The target here is a DUF3562 domain-containing protein from Microbacteriaceae, and the binder is a nanobody. The site poses a mixed chemical problem: a greasy patch of leucine, isoleucine and phenylalanine lies among acidic, basic and polar side chains. A binder must cover the patch without stranding charges or crowding its neighbors. Every structure and outcome below is a model's prediction, not a laboratory measurement.

Target sequence: MDSKQEKNAVDDVVRRLEVRYADLPTGRVKSVVTECHGSLSDKPIRDFIPVLVEHAARSQLRAERDAAPFEAPHAA

Starting nanobody sequence: EVQLVESGGGTVQPGGSLRLSCEVSGTSINILFMGWDRQAPGKQRELVATILSDGILLYADSVKGRFAISRDKDKNTVYLEMNNLKPEDTAVYYCDVAYLYRGGYRTFYSWGQGTQVTVSS

The two are predicted to dock like this:
Amino acid sequence: MDSKQEKNAVDDVVRRLEVRYADLPTGRVKSVVTECHGSLSDKPIRDFIPVLVEHAARSQLRAERDAAPFEAPHAA
Amino acid sequence: EVQLVESGGGTVQPGGSLRLSCEVSGTSINILFMGWDRQAPGKQRELVATILSDGILLYADSVKGRFAISRDKDKNTVYLEMNNLKPEDTAVYYCDVAYLYRGGYRTFYSWGQGTQVTVSS
């Protein structure tokens, strides 16, 4: 997979996750996906990067919800 | 921080089998995926297999049907069962892991130092 194909696939990840996490502030999903993509820059084999980025970003967004010190509709 | 402890490498005859193990030490982490790469001398590093925390399995075409990745759900341990080994499978096998710290929000990626697998008659 070349870097252009990888970038396009990661952009599709952003779009899919924006639908799934539509309740988050604009740009938050893209920020998380971009960070996960960067964190995997040291992985030498890139063939599955979009799949791994999507999995990692979903897991991170879920973890942020669970650990958030402020949840707007809930009291801690 | 995590430590990756790889084991199960060694020398085996063609047609033999080995089982690699990789234990990730770290009770304050959530595993996102674990897997194996390999590199033979003078060759490019190549992916062997990856298992995602939701159970999705990813394999390179070169190992489908001969290798099986699995994970102990009660531990942070991944296995690679390698069957019908051939001289071409001779390589250093590296375990890798992506994870989150509990209470943290950032994904981390690490790999081990590798374990040698040698297939020779």
């Amino acid at each position: 997979m070349d870097s252009k194909q990888e970038k396009n696939a990661v952009d599709d990840v952003v779009r899919r996750l924006e639908v799934r996490y539509a309740d988050l502030p604009t740009g938050r999903v893209k920020s998380v996906v971009t960070e996960c993509h960067g964190s995997l820059s040291d992985k030498p084999i890139r063939d599955f990067i979009p799949v791994l980025v999507e999995h990692a970003a979903r897991s991170q967004l879920r973890a942020e919800r669970d650990a958030a010190p402020f949840e707007a509709p809930h009291a801690a | 921080e995590v430590q990756l402890v790889e084991s199960g490498g060694g020398t085996v005859q063609p047609g033999g089998s080995l089982r690699l193990s990789c234990e990730v030490s770290g009770t304050s982490i959530n595993i996102l995926f674990m897997g194996w790469d390999r590199q033979a001398p003078g060759k490019q590093r190549e992916l062997v297999a990856t298992i995602l925390s939701d159970g999705i399995l990813l394999y390179a075409d070169s190992v489908k049907g001969r290798f099986a990745i699995s994970r102990d759900k009660d531990k942070n341990t991944v296995y690679l069962e390698m069957n019908n080994l051939k001289p071409e499978d001779t390589a250093v096998y590296y375990c890798d892991v992506a994870y989150l710290y509990r209470g943290g929000y950032r994904t981390f990626y690490s790999w081990g130092q590798g374990t040698q697998v040698t297939v020779s008659s």

Residues are numbered sequentially along each chain, not by an antibody scheme. In the starting model, the nanobody's Phe33 covers the target's Leu40 and Leu52, while its Leu47 and Leu58 meet the target's Phe48. The nanobody's Asp37 and Asp96 both pair with the target's Lys43. CDR1 and CDR2 gather around the target's His55, and CDR3 runs along Glu35, Ser39 and Gln60. Each variant carries one mutation in the parent sequence, the best design so far.

## Variant 1: arginine 106 to serine

Arg106, in CDR3, lies against the target's Glu35 and forms a salt bridge with it. Serine is short and uncharged. The mutation is predicted to be harmless, with no real change in binding, and the parent sequence stays. Ser106 only grazes the target's Glu35 and Gln60, so the lost salt bridge probably contributes little overall.

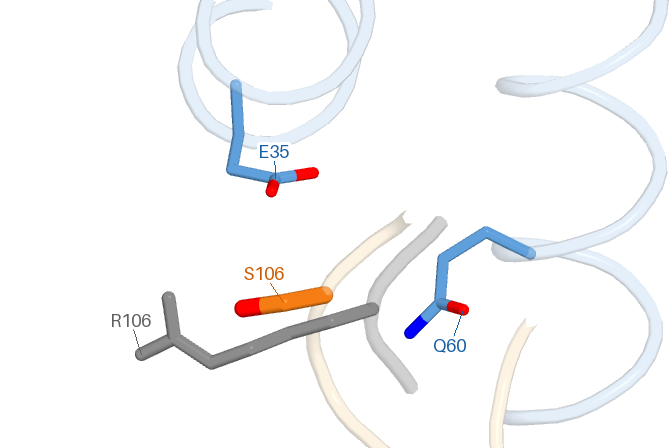
Arginine 106 to serine, with the old side chain in gray, the new one in orange and the target's Glu35 and Gln60 in blue. Only one of the repeated predictions is pictured each time, with dashes for its possible hydrogen bonds; the text follows the consensus of the predictions, so the two can differ.

## Variant 2: leucine 100 to isoleucine

Leu100, also in CDR3, rests on the target's Gln60. Isoleucine is equally greasy but branches differently. The calculation rates this variant about level with the parent sequence, which is kept. Ile100 makes slight contact with Gln60, perhaps because one nonpolar side chain offers this polar neighbor much the same as another.

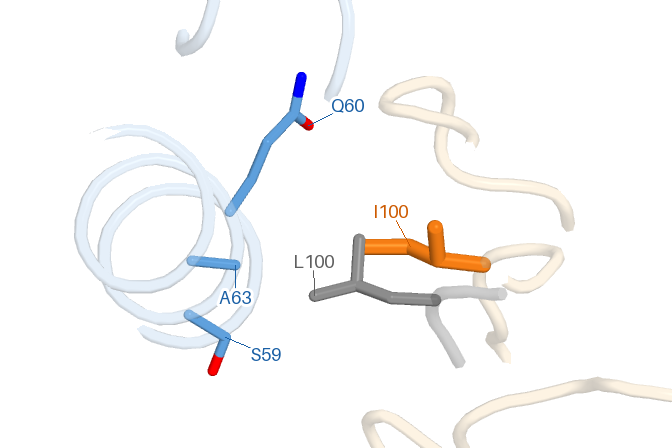
Leucine 100 to isoleucine, beside the target's Ser59, Gln60 and Ala63.

## Variant 3: tyrosine 109 to arginine

Tyr109, near the end of CDR3, spreads over the target's Leu40, Asp42 and Lys43. The mutation replaces its aromatic ring with a long, positively charged chain. This variant is a poorer predicted binder, so the parent sequence remains. The model cannot place Arg109 with confidence. A likely reason is the loss of the ring that covered this mixed surface.

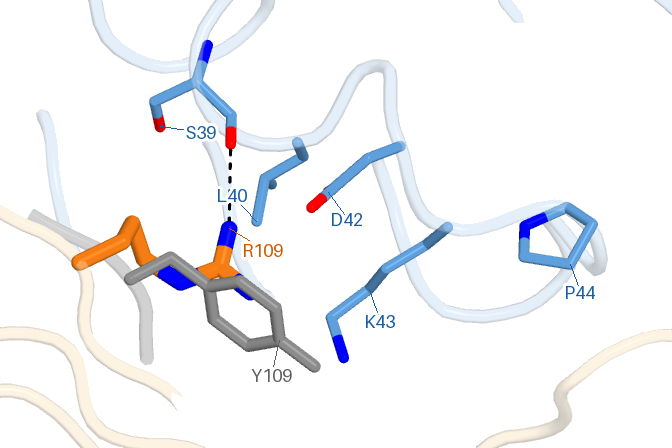
Tyrosine 109 to arginine, near the target's Ser39, Leu40, Asp42, Lys43 and Pro44.

## Variant 4: leucine 58 to isoleucine

Leu58, in CDR2, sits against the target's Phe48. Isoleucine keeps the size and greasiness but moves the branch closer to the backbone. The mutation is predicted to boost binding, and Ile58 joins the parent sequence. It still sits against Phe48, so the listed contacts do not explain the gain; side-chain shape may matter.

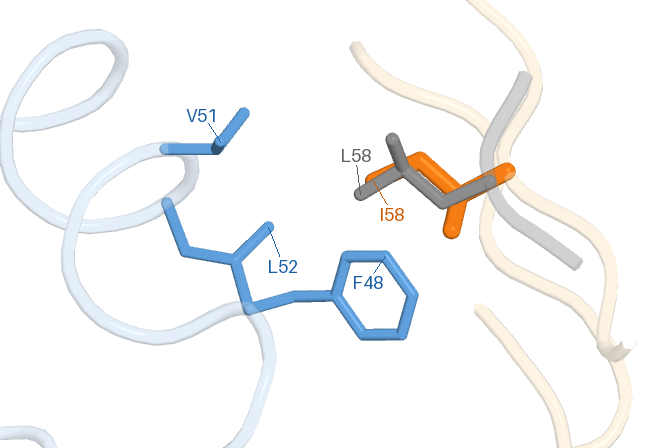
Leucine 58 to isoleucine, facing the target's Phe48, Val51 and Leu52.

## Variant 5: tyrosine 109 to arginine, with Ile58 in place

The earlier mutation returns in the new parent sequence, where Tyr109 still covers the target's Leu40, Asp42 and Lys43. This time it is strongly disfavored by the calculation, and the tyrosine stays. Arg109 again has no trustworthy placement. The inference is unchanged: the aromatic surface appears to be missed.

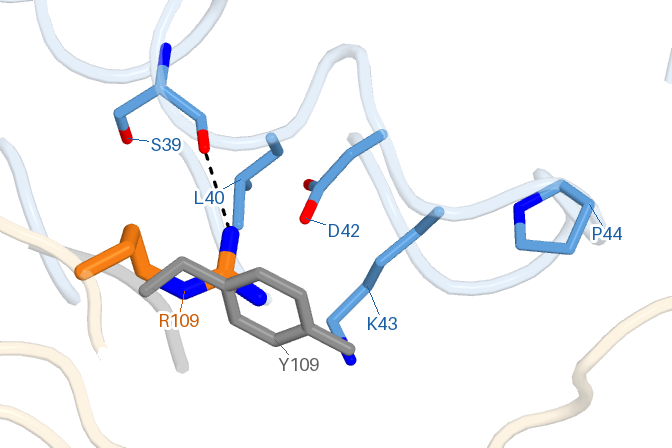
Tyrosine 109 to arginine in the Ile58 background, with the target's Ser39, Leu40, Asp42, Lys43 and Pro44.

## Variant 6: tyrosine 109 to glutamate

The same tyrosine, with the same three target neighbors, now gives way to a negatively charged side chain. On paper, glutamate could pair with the target's Lys43. In silico, the variant underperforms the parent sequence by a wide margin and is dropped. Glu109 has no confident position either. Since both charges fare badly here, the missing ring seems a better explanation than the sign of the charge.

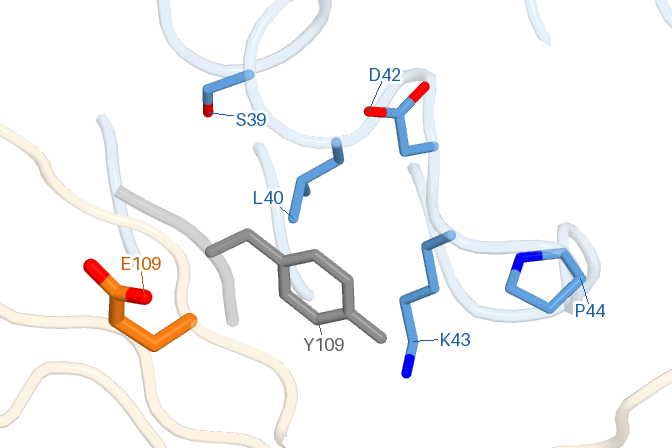
Tyrosine 109 to glutamate, near the target's Ser39, Leu40, Asp42, Lys43 and Pro44.

## Variant 7: aspartate 54 to tyrosine

Asp54, in CDR2, sits against the target's His55. Tyrosine trades a compact acid for a large aromatic ring. The mutation is predicted to diminish binding, and the parent sequence is retained. Tyr54 leaves His55 and only brushes the target's Arg62, although the nanobody's Leu52 now reaches the target's Leu52. Losing the small, acidic contact with the histidine may account for the drop.

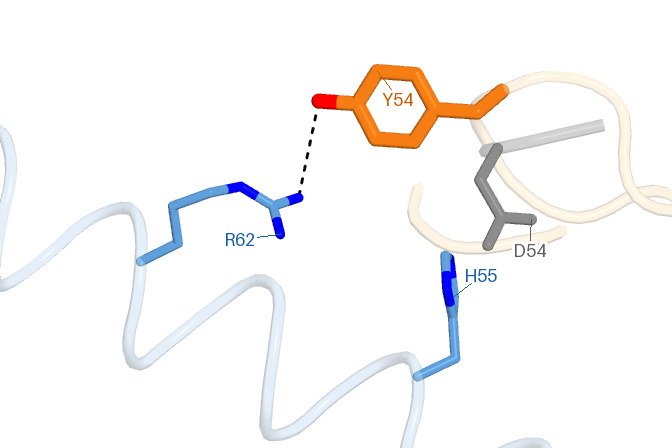
Aspartate 54 to tyrosine, with the target's His55 and Arg62.

## Variant 8: tyrosine 105 to phenylalanine

Tyr105, in CDR3, makes a backbone hydrogen bond to the target's Gln60 and leans on Gln60 and Glu64. Phenylalanine differs only by lacking the hydroxyl group. Binding is predicted to hold steady, neither gaining nor losing, and the parent sequence is unchanged. Phe105 keeps every one of those contacts, which suggests that the hydroxyl is dispensable.

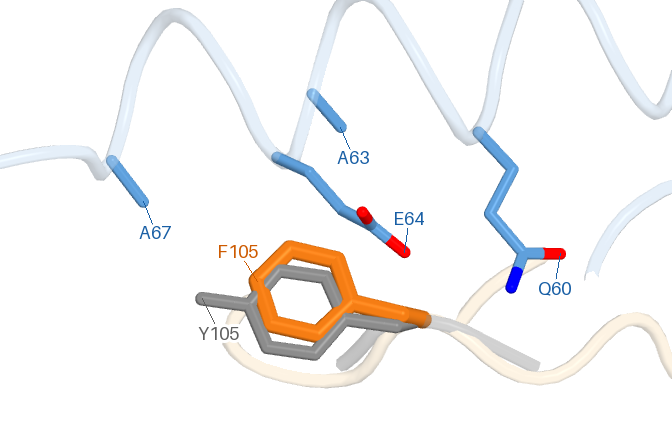
Tyrosine 105 to phenylalanine, near the target's Gln60, Ala63, Glu64 and Ala67.

## Variant 9: leucine 100 to asparagine

In the current parent sequence, Leu100 has only a faint contact with the target's Gln60. Asparagine puts a polar side chain there instead. This variant outperforms its parent in silico, so Asn100 is carried forward. Its contact with Gln60 is just as faint, so the contacts do not account for the gain. A polar group may simply suit these polar surroundings better.

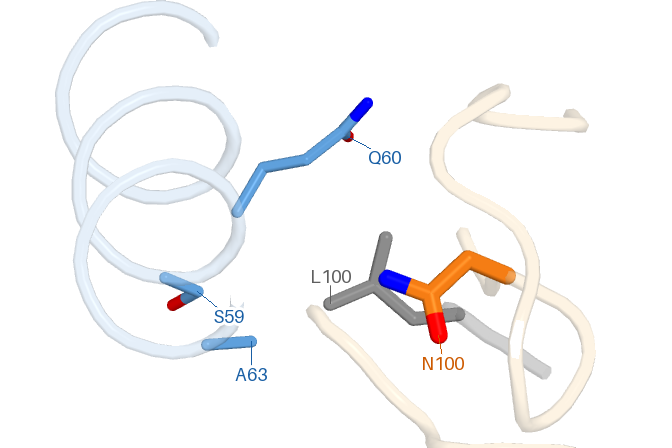
Leucine 100 to asparagine, with the target's Ser59, Gln60 and Ala63.

## Variant 10: arginine 106 to glutamate

Arg106 still forms its salt bridge with the target's Glu35. This mutation reverses the charge. It is predicted to be harmful, and the arginine stays. Glu106 lies only lightly near the target's Glu35 and Gln60, while Asn100 gains a hydrogen bond to Gln60 that does not compensate. Neutral serine was tolerated here, so repulsion between two acids is the likelier problem, rather than the lost salt bridge alone.

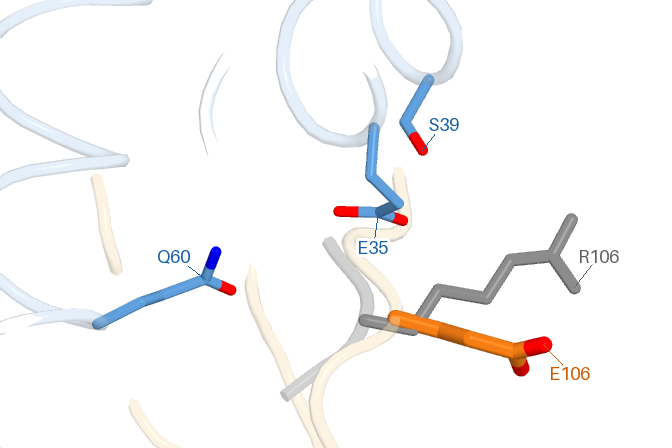
Arginine 106 to glutamate, near the target's Glu35, Ser39 and Gln60.

## Variant 11: leucine 52 to phenylalanine

The nanobody's Leu52, in CDR2, sits against the target's His55. Phenylalanine is nonpolar too, but bulkier. The calculation disfavors the mutation heavily, and leucine is kept. Phe52 does touch the target's Leu52 and His55, yet nearby hydrogen bonds from the nanobody's Leu32 and Ser53 to His55 disappear. The larger ring probably disturbs its neighbors.

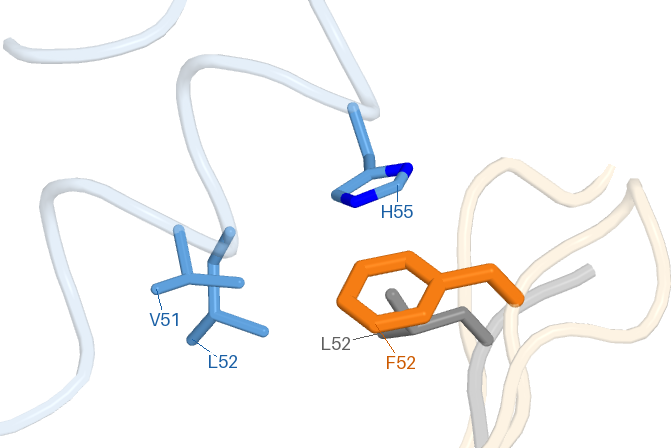
Leucine 52 to phenylalanine, with the target's Val51, Leu52 and His55.

## Variant 12: tyrosine 109 to leucine

Tyr109 again starts out covering the target's Leu40, Asp42 and Lys43. Leucine is nonpolar and smaller, with neither ring nor hydroxyl. This is a far poorer predicted binder, and the parent sequence stands. Leu109 has no reliable modelled position. Greasiness alone evidently does not replace the broad aromatic side chain.

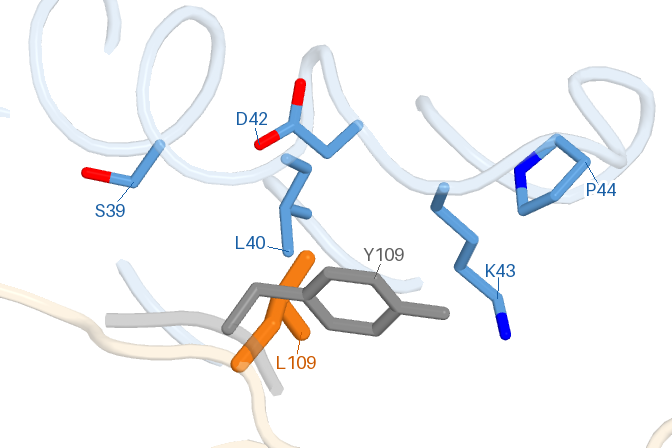
Tyrosine 109 to leucine, near the target's Ser39, Leu40, Asp42, Lys43 and Pro44.

## Variant 13: leucine 32 to alanine

Leu32, in CDR1, makes a backbone hydrogen bond to the target's His55, and its side chain covers Ala56. Alanine trims most of that side chain. The variant is predicted to bind less well, so the leucine remains. Ala32 still meets the target's Ala56, but the backbone hydrogen bond is gone, as are Ser53's hydrogen bonds to His55. The smaller side chain may no longer hold this region in place.

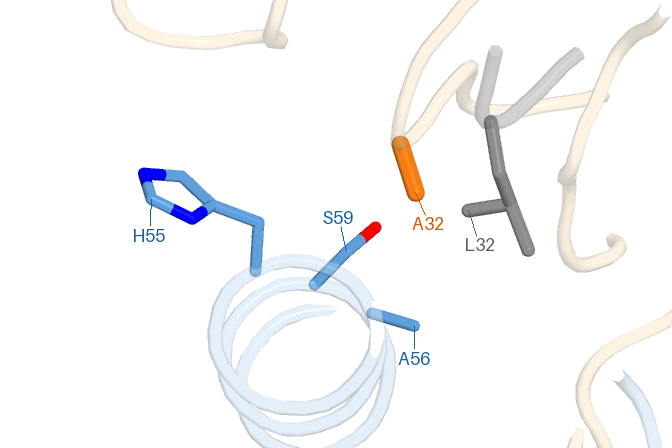
Leucine 32 to alanine, facing the target's His55, Ala56 and Ser59.

## Variant 14: asparagine 100 to arginine

Asn100 barely meets the target's Gln60. Arginine is longer and positively charged. The mutation is favored by the calculation, and Arg100 enters the parent sequence. Its side chain hydrogen-bonds to the backbone of the target's Ala56 and rests on Gln60, while Tyr105 and Arg106 lose some packing nearby. The extra reach of a polar side chain is a plausible reason for the gain.

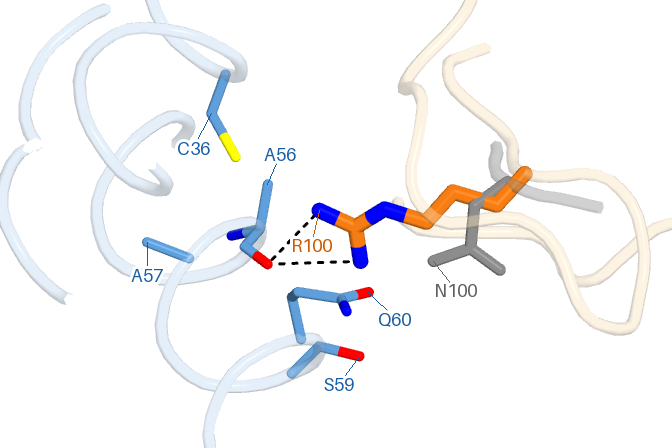
Asparagine 100 to arginine, near the target's Cys36, Ala56, Ala57, Ser59 and Gln60.

## Variant 15: leucine 52 to tyrosine

The nanobody's Leu52 now touches both the target's Leu52 and His55. Tyrosine brings a large ring with a hydroxyl group. The predicted loss of binding is large, and leucine stays. Tyr52 cannot be placed with confidence. As with phenylalanine, excess bulk is the likely trouble.

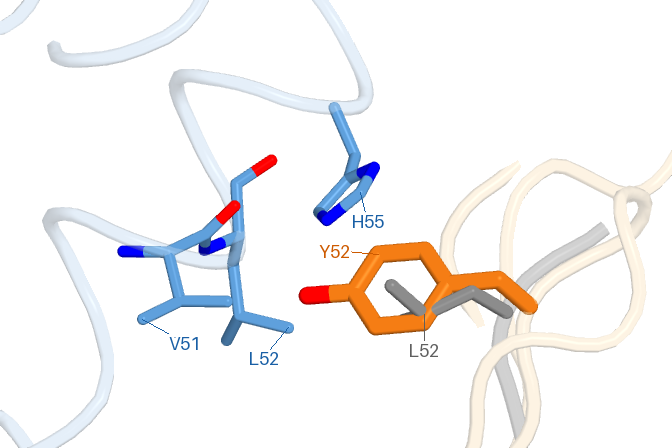
Leucine 52 to tyrosine, with the target's Val51, Leu52 and His55.

## Variant 16: isoleucine 58 to leucine

Ile58 sits against the target's Phe48, and this mutation restores the original leucine. The change is predicted to be strongly harmful, so isoleucine is retained. Leu58 makes the same listed contact with Phe48, which leaves the size of the loss unexplained, though side-chain shape may again play a part.

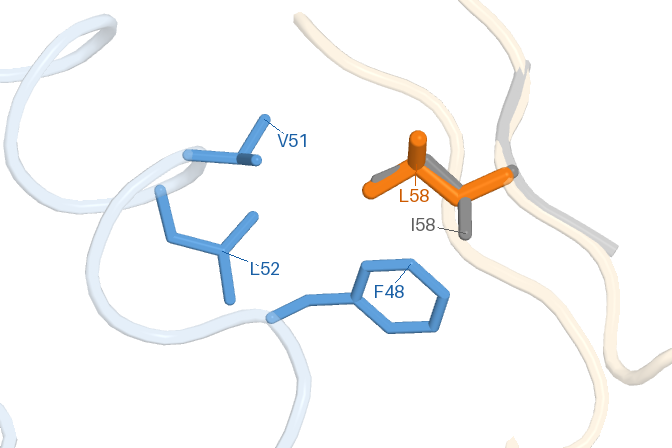
Isoleucine 58 to leucine, facing the target's Phe48, Val51 and Leu52.

## Variant 17: alanine 98 to lysine

Ala98, in CDR3, lightly touches the target's Leu40. Lysine introduces a long, charged chain. In silico the variant falls far behind its parent, and alanine stays. Lys98 has no dependable position, probably because this greasy, close-set spot suits neither its length nor its charge.

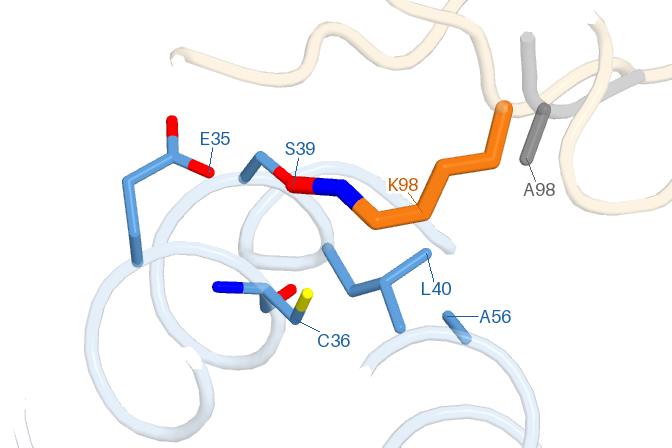
Alanine 98 to lysine, near the target's Glu35, Cys36, Ser39, Leu40 and Ala56.

## Variant 18: leucine 32 to threonine

Leu32 still bonds through its backbone to the target's His55 and covers Ala56. Threonine is smaller and partly polar. It is a much poorer predicted binder, and the parent sequence is kept. Thr32 preserves both contacts, but Arg100 exchanges its hydrogen bond to the Ala56 backbone for one to Ser59, and Thr107 loses a backbone hydrogen bond to the target's Glu35. Reduced nonpolar bulk may contribute.

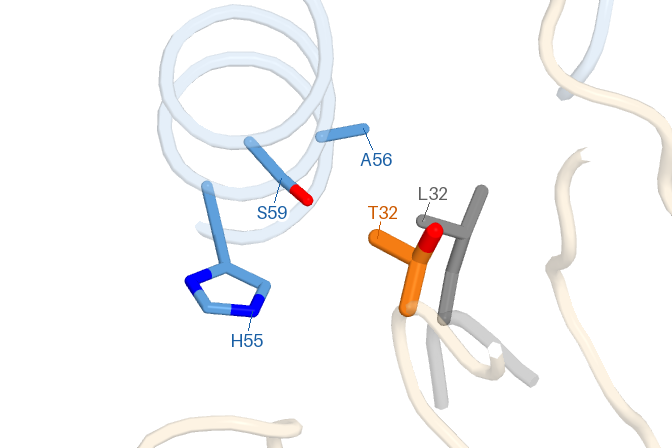
Leucine 32 to threonine, with the target's His55, Ala56 and Ser59.

## Variant 19: leucine 32 to phenylalanine

The same leucine, with the same contacts, is now replaced by a larger aromatic side chain. The calculation strongly disfavors this too, and Leu32 remains. Phe32 keeps the old contacts and adds Ser59, but Arg100 again gives up the Ala56 backbone, bonding to Gln60 instead. The ring may be too large here, just as alanine and threonine may be too small.

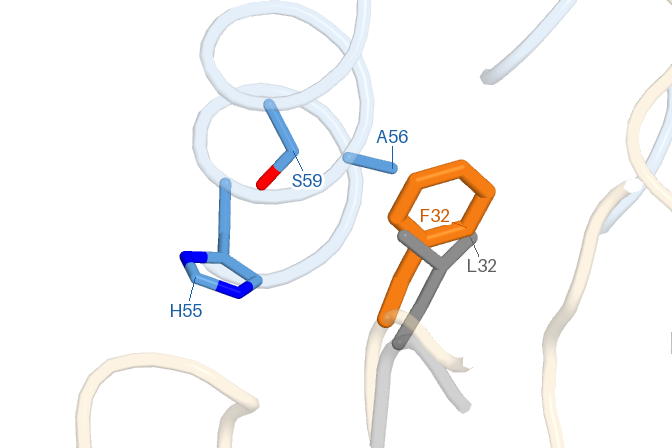
Leucine 32 to phenylalanine, with the target's His55, Ala56 and Ser59.

## The best design

The best sequence combines leucine 58 to isoleucine with arginine at position 100, reached from leucine by way of asparagine. It is a far better predicted binder than the starting nanobody.

Final nanobody sequence: EVQLVESGGGTVQPGGSLRLSCEVSGTSINILFMGWDRQAPGKQRELVATILSDGILIYADSVKGRFAISRDKDKNTVYLEMNNLKPEDTAVYYCDVAYRYRGGYRTFYSWGQGTQVTVSS

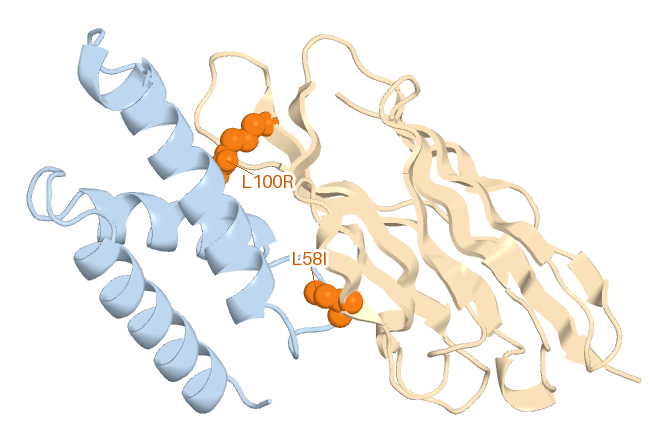
The whole final complex, with the target in pale blue, the nanobody in pale orange and the side chains that differ from the start as orange spheres.

## What this target wants from a binder

The predictions favor an aromatic tyrosine at nanobody position 109, over the target's Leu40, Asp42 and Lys43; arginine, glutamate and leucine all fail there. Around the target's His55 and Ala56, they favor leucine at positions 32 and 52. Position 32 tolerates neither smaller nor larger replacements, and position 52 rejects bulky rings. Aspartate is preferred to tyrosine at position 54.

Against the target's Phe48, isoleucine outranks leucine at position 58 in both comparisons, though the contacts do not show why. Near Gln60, position 100 favors polar side chains, and arginine most of all. Position 106 accepts serine but should avoid a negative charge facing Glu35. Position 105 does not need its hydroxyl, and position 98 is best left small rather than given a lysine.

Phe33, Leu47 and the two aspartates that pair with the target's Lys43 also look important in the model, but no variant tests them.